Engineer: The target is a nitrilase-related carbon-nitrogen hydrolase from Nocardia.

Target sequence: MSGRVRVAAVQAEPKWLNLAAGVEQAIELIEAAADGGAQLVAFPETFLPGFPWWMWLNSVDWGEEFLARYLANALTAEGPELRAIAYAARRRGIHVSIGFAERSGREVYMSQAIVDADGEISIARKGEPTGLERTVLHRAGGESQRVCGNTR

Starting minibinder: HDSEPKIVDINGYEYEIYDEDGKRVIKFLNGDSSFEIIAVGKSDSNPDLYSAVRQILLFFGFSEDDIDDLIEELKKLPDDEVPVREIILPSN

Predicted complex (target, then binder):
């Protein structure tokens, strides 16, 4: 509880619209953070497969092919991508916070996966504390929210 | 400290912010806990560090308003005084 907590902030360009390369990159960055002695490594929102800034620019209609590529590189909560990341977290004993595009049914959400150092995955909406923050900070009880960023 | 500490008050909570050994430290003055932030990754494109810092603060339960204020204060620290935010692992 008390003392200094070393945390790693990922400062890297995502592998835009390339989920497999992004997962590989994420695992390398998790390893780097663990080598640096960090107890938590945090990635930006939608690191997998990159933030869809083009969907917000000027409200321009994006073609079906671009959306299809984005959806094909979104991942599911139960998919092998988060499991691979959880394995890396467990192997190195480090907590991971990683933003991703979550495909669920016909919708895509901007989600954050919280993986504890034992590899247990929780998926939280932006702004919702995880169980680990309750052991360090006293802020809890906000409602979970999922942000759907692909509709006009 | 590699920079002079800056004391900030955000919604009644006091923080001490400083750089040490190439790391940015955010210390709670109402307790004995602090964060030591290291950066990881390549800096070829100079990506924004504070998007990840926001996720760290959210992980520890800070409110969005407190996070916005704290990041604003972090950005005011002169970069040229301390070589912070970059502990880049051995080159690619």

Analyst: All structures and outcomes here come from computed models assessed at the interface, not from measurements.

Engineer: What do the binder substitutions Glu36Arg and Phe59Tyr do?

Analyst: They cause a large predicted loss. Binder Glu36, on strand 4, forms salt bridges with target Arg4 and Arg6, while Phe59, on helix 1, rests against target Leu40, His95 and Ile114. The variant cannot be placed reliably. Repulsion between arginines is plausible, but the substitutions are not separated.

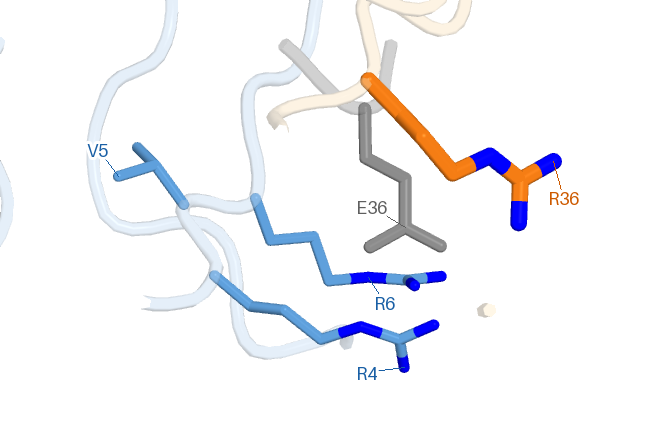
Glu36Arg beside target Arg4 and Arg6, with the old side chain gray, the new one orange and target residues blue. The close-ups each come from a single predicted structure, whose polar contacts are dashed; the description keeps to bonds found in a majority of the models.

Engineer: What about Glu36Asp with Phe59Ile?

Analyst: That is a much poorer predicted binder. The shorter aspartate keeps the salt bridge to target Arg6 but loses Arg4. Isoleucine still touches target Leu40 and Ile114, but not His95. Keeping the negative charge may be insufficient without glutamate's reach.

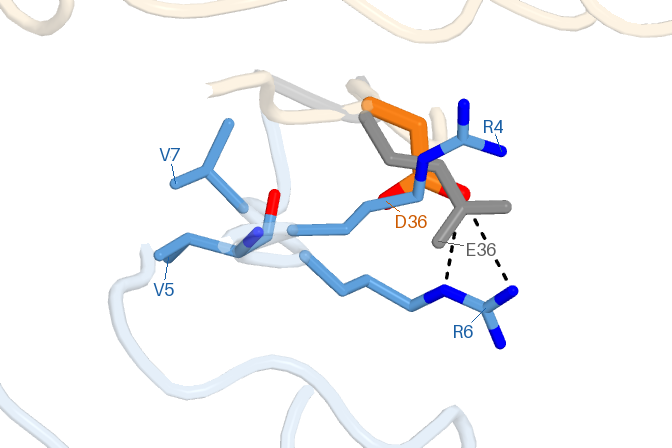
Glu36Asp near target Arg4 and Arg6.

Engineer: And Gln55Thr with Phe62Leu?

Analyst: The predicted loss is large. Binder Gln55, on helix 1, lies against target Gln112, while loop residue Phe62 has no consistent target contact. No dependable arrangement emerges for the variant, so the cause is unclear.

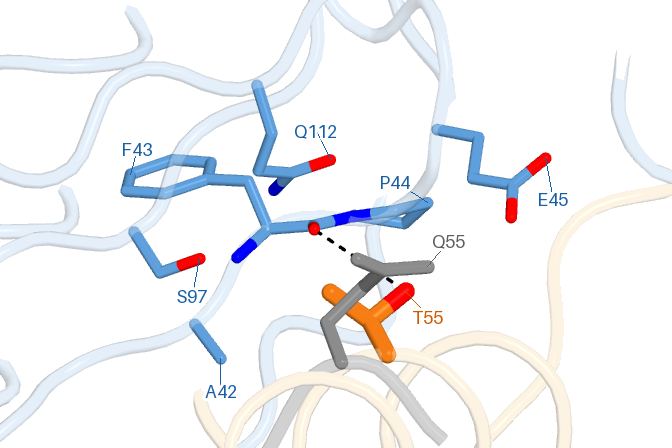
Gln55Thr near target Phe43 and Gln112.

Engineer: How do Ser34Leu and Phe59Ile fare?

Analyst: They make a better predicted binder, which becomes the parent sequence. On strand 4, Leu34 keeps serine's backbone hydrogen bonds to target Gly3 and Val5 and adds packing against Arg4. Ile59 gives up target His95. The binder shifts, bringing its Phe35 onto target Val5 and its Ser43 onto target Gln11 and Ala12. Neither substitution can be credited alone.

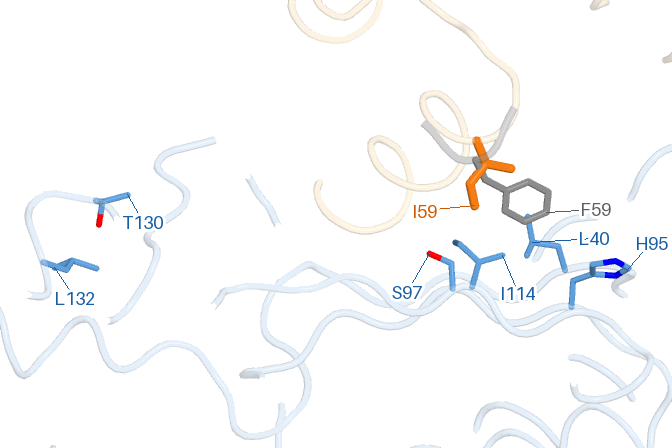
Phe59Ile among target Leu40, His95 and Ile114.

Engineer: What happens with Val40Asp and Ser43Tyr?

Analyst: A large predicted loss follows. Binder Val40, on strand 4, touches target Ala8 and Val10, and loop residue Ser43 meets target Gln11 and Ala12. The variant has no trustworthy placement. Putting a charge against that nonpolar patch is probably costly, though tyrosine's bulk could contribute.

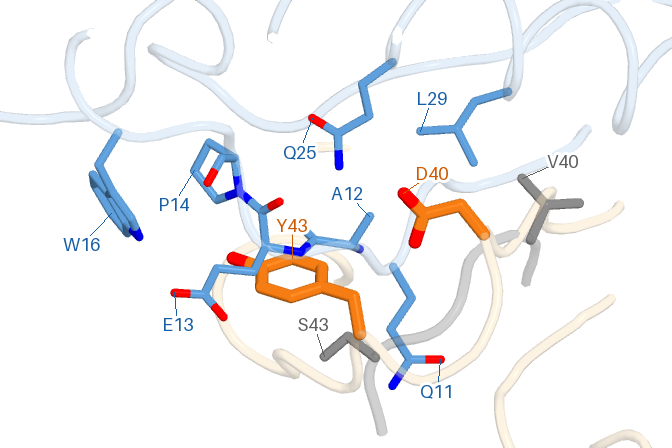
Val40Asp and Ser43Tyr, overlaid on the earlier design's pose, near target Gln11, Ala12 and Leu29.

Engineer: And Ala39Ile with Ala52Ser?

Analyst: This is a far poorer predicted binder. Binder position 39 only grazes the target with either side chain. On helix 1, Ser52 retains alanine's contacts with target Ala9 and Val10, loses Pro44, and hydrogen-bonds to the backbone of Val10 and Ala42. Meanwhile, binder Ser43 and Ser45 lose their hydrogen bonds to target Gln11.

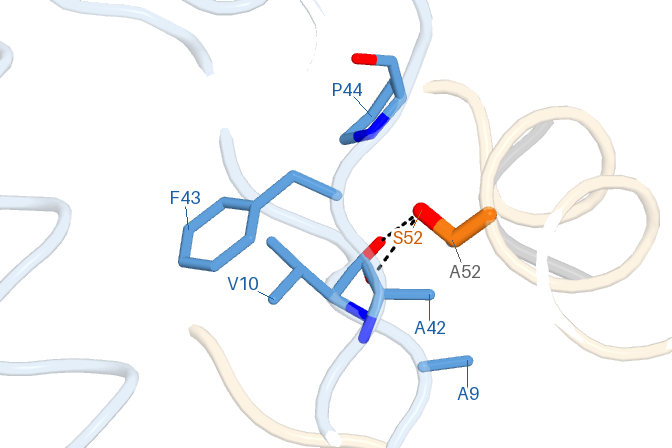
Ala52Ser near target Val10, Ala42 and Pro44.

Engineer: What do Ser33Asp and Ile38Phe give?

Analyst: A predicted gain, and both enter the parent sequence. Binder Ser33 hardly reaches the target, whereas Asp33 hydrogen-bonds to the backbone of target Gly3 and touches Val5. Farther along strand 4, Ile38 leans only on target Arg6, while Phe38 also covers target Val7, Ala8, Gly36 and Ala38. The ring plausibly suits this largely nonpolar surface, though either substitution may contribute.

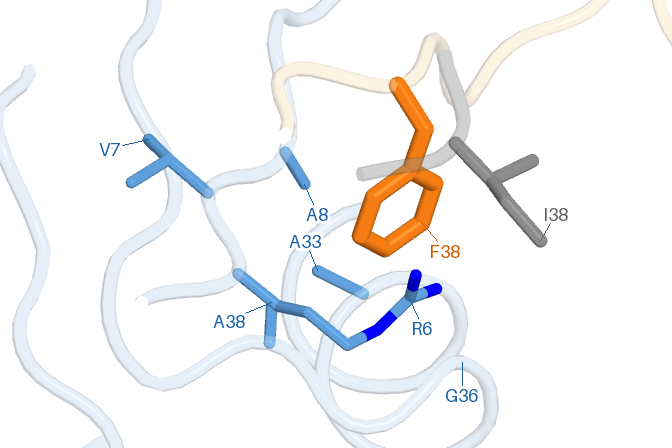
Ile38Phe near target Arg6, Ala8, Gly36 and Ala38.

Engineer: How about Val40Tyr with Asp44Glu?

Analyst: The predicted loss is large. Binder Val40 now nestles among target Ala8, Val10, Ala32 and Ala33, while loop residue Asp44 only brushes target Gln11. Tyrosine may fit valine's site poorly, but the variant's position is too uncertain to tell.

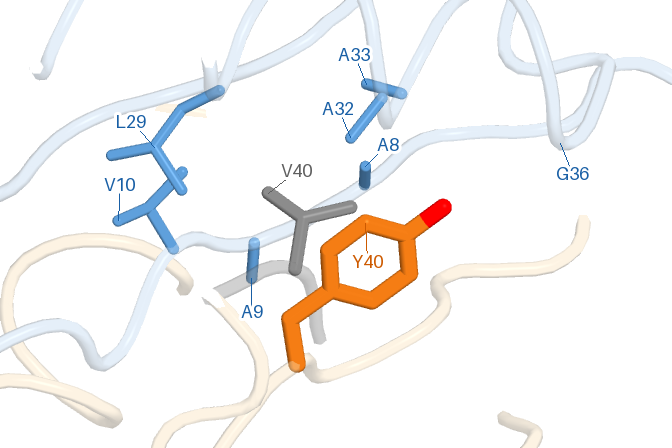
Val40Tyr near target Ala8, Val10, Ala32 and Ala33.

Engineer: And the reversions Leu34Ser and Phe38Ile?

Analyst: Together they yield a much poorer predicted binder. Ser34 loses the backbone hydrogen bond to target Gly3, and packing at binder position 38 shrinks to target Arg6 and Ala8. Binder Asp33 is still present, so it does not sustain the predicted gain without them.

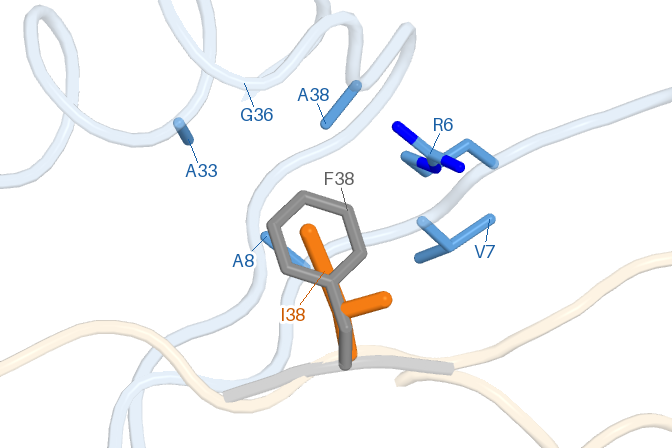
Phe38Ile near target Arg6, Ala8 and Gly36.

Engineer: What comes of Glu36Asp with Asp48Leu?

Analyst: A large predicted loss. Aspartate again bridges to just one target arginine, this time Arg4, which supports the inference about reach. On helix 1, Leu48 trades contact with target Gln11 for Ala12 and Pro44. Binder Leu34 also loses its backbone bond to target Gly3.

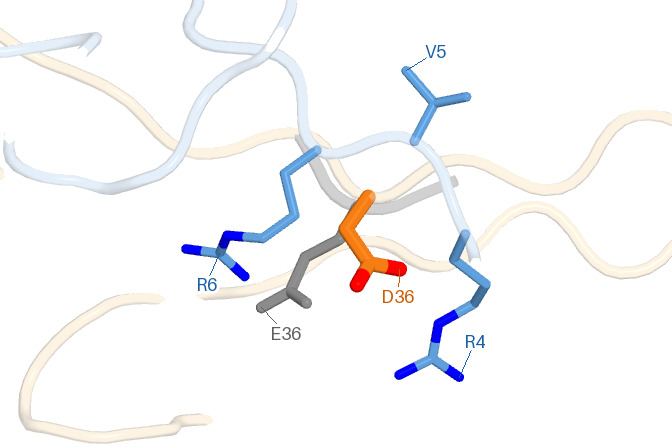
Glu36Asp beside target Arg4, Val5 and Arg6.

Engineer: And Phe38Val with Ala52Ser?

Analyst: Predicted binding is essentially unchanged, and the parent sequence stays. Val38 keeps the backbone pairing but loses the ring's packing, while Ser52 again bonds to the backbone of target Val10 and Ala42. Binder Ser45 and Pro47 gain hydrogen bonds to target Glu13 and Gln11. These additions may compensate, so the ring is not indispensable.

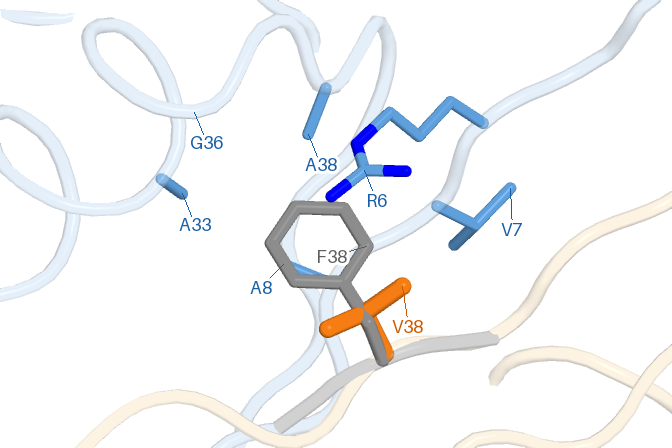
Phe38Val near target Arg6, Ala8 and Ala38.

Engineer: What about Phe35Tyr with Val40Tyr?

Analyst: That makes a far poorer predicted binder. Tyr35 touches target Val5 as phenylalanine does. Tyr40 keeps the backbone pairing but loses target Val10, and binder Phe38 slips off target Gly36. Both trials with Tyr40 suggest that this site prefers something compact.

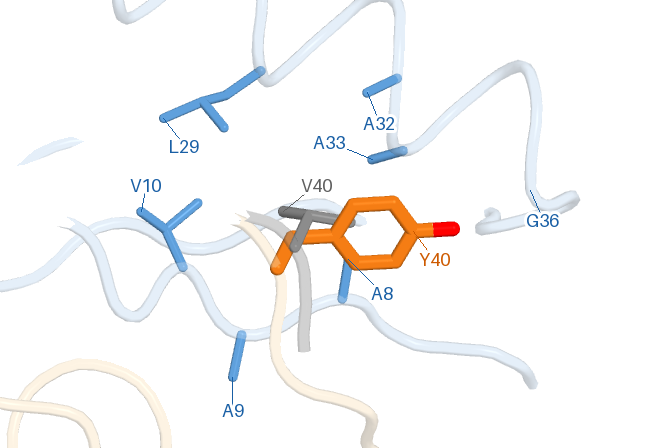
Val40Tyr beside target Val10, Leu29 and Ala33.

Engineer: How do Leu34Tyr and Phe35Leu compare?

Analyst: They bring a predicted loss. Tyr34 retains the backbone bonds and adds contact with target Arg4, while binder position 35 moves from target Val5 to Val7. Binder Asp33 also leaves target Val5, and binder Ser43 leaves target Gln11, which may outweigh the additions.

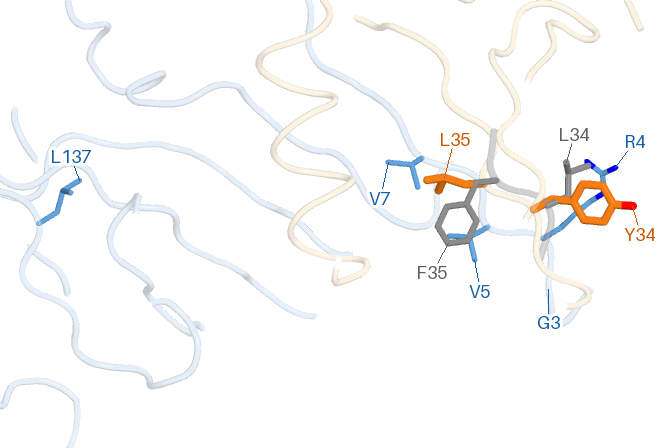
Leu34Tyr and Phe35Leu near target Arg4, Val5 and Val7.

Engineer: And Glu36Leu with Phe38Tyr?

Analyst: The result is a poorer predicted binder. Leu36 rests against target Arg4 but cannot form glutamate's salt bridges. Tyr38 keeps most of the ring's packing and adds hydrogen bonds to the backbone of target Gly36 and Ala38, so the missing charge seems the likelier cause.

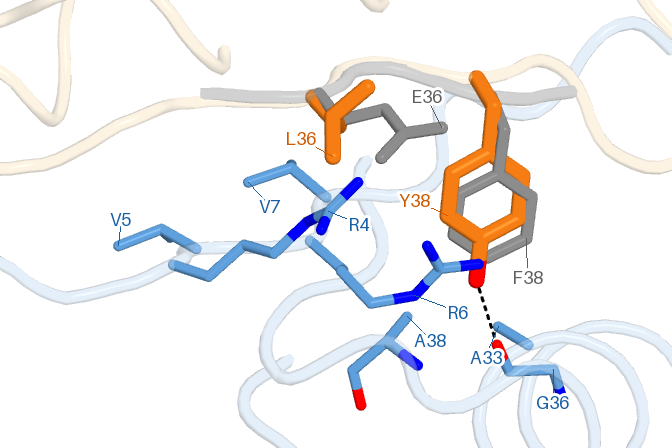
Phe38Tyr and Glu36Leu near target Arg4, Arg6, Gly36 and Ala38.

Engineer: What do Phe38Leu and Lys42Gln do?

Analyst: They produce a large predicted loss. Leu38 keeps packing only against target Arg6, and loop residue Gln42 loses lysine's backbone bond to target Gln11. The binder shifts and its Ser43 disengages. Since valine is tolerated at position 38 alongside Ser52, smaller size alone does not explain this.

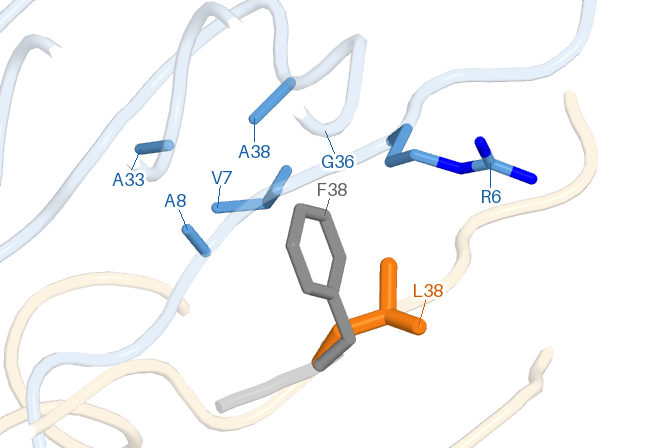
Phe38Leu near target Arg6, Val7 and Ala8.

Engineer: What about Glu36Asn with Ile59Leu?

Analyst: It is a much poorer predicted binder. Neutral Asn36 preserves the backbone pairing but loses the salt bridges to target Arg4 and Arg6. Leu59 keeps target Ile114 and adds Leu40, so suspicion again falls on the lost charge.

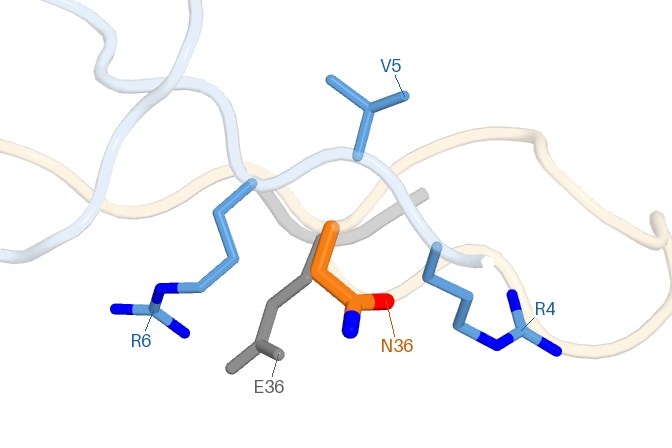
Glu36Asn beside target Arg4 and Arg6.

Engineer: And Glu36Tyr with Gln55Asp?

Analyst: There is a predicted loss. Tyr36 lies against target Arg4 and Arg6, replacing salt bridges with packing, and the shorter Asp55 scarcely reaches target Gln112. Either change could be responsible.

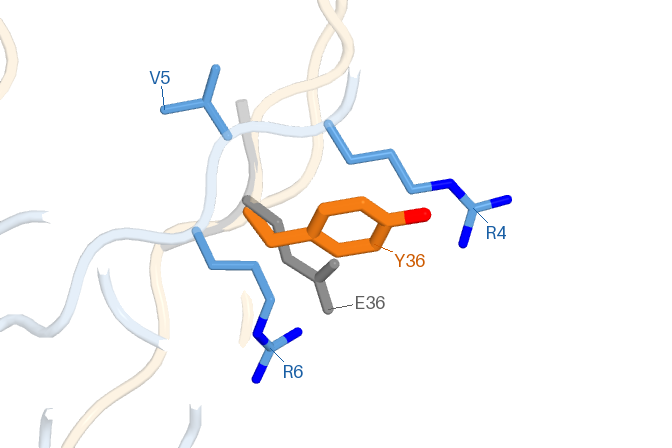
Glu36Tyr beside target Arg4 and Arg6.

Engineer: How do Ala39Ile and Gln55Asn fare?

Analyst: The predicted loss is large. In the parent sequence, Ala39 skims target Ala9 and Gln11, and Gln55 meets target Gln112. The variant settles into no reliable arrangement, so contacts cannot explain the result.

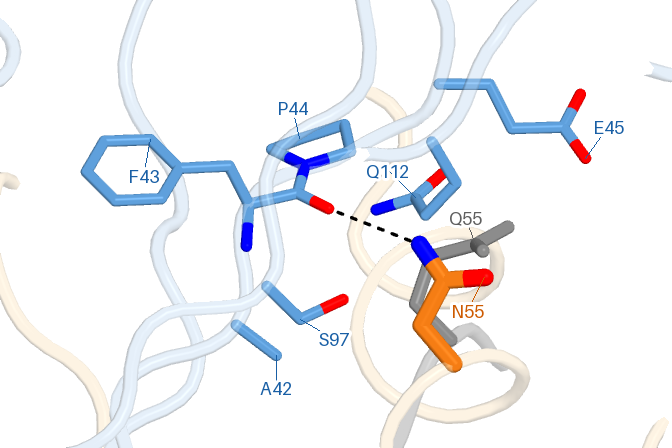
Gln55Asn near target Phe43, Ser97 and Gln112.

Engineer: Which design is best overall?

Analyst: The one carrying Ser33Asp, Ser34Leu, Ile38Phe and Phe59Ile. It is a far better predicted binder than the start, with a confidently modelled interface.

Final sequence: HDSEPKIVDINGYEYEIYDEDGKRVIKFLNGDDLFEIFAVGKSDSNPDLYSAVRQILLIFGFSEDDIDDLIEELKKLPDDEVPVREIILPSN

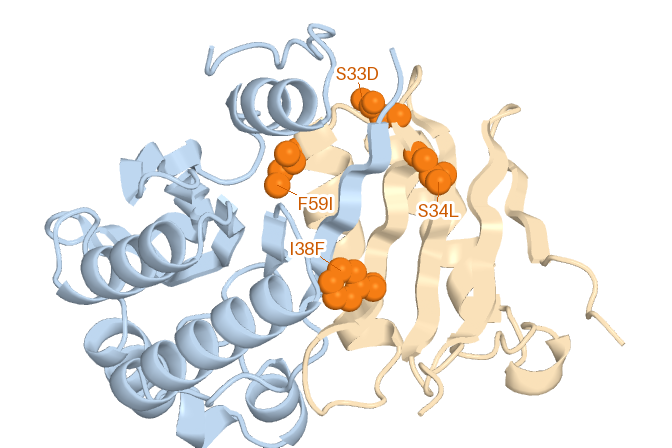
The final complex, with the target pale blue, the binder pale orange and side chains that differ from the start as orange spheres.

Engineer: What does this target want from a binder?

Analyst: The predictions favor a strand whose positions 34, 36, 38 and 40 pair with the target backbone from Gly3 to Gln11. Binder position 36 does best as glutamate, reaching both target Arg4 and Arg6, and position 40 as a compact, nonpolar valine. Phenylalanine at 38, introduced with Asp33, gives broad packing, although valine with Ser52 does about as well. Leu34 and Phe35 support this strand.

On the binder's helix, the favored design keeps Gln55 against target Gln112 and nonpolar side chains at 52, 56, 59 and 60, while the preceding loop holds target Gln11.

The predictions disfavor shortening, neutralizing or reversing the acid at binder position 36, charge or bulk at 40, isoleucine at 39, and shorter side chains at 55. Because the substitutions come in pairs, each single-position preference remains an inference.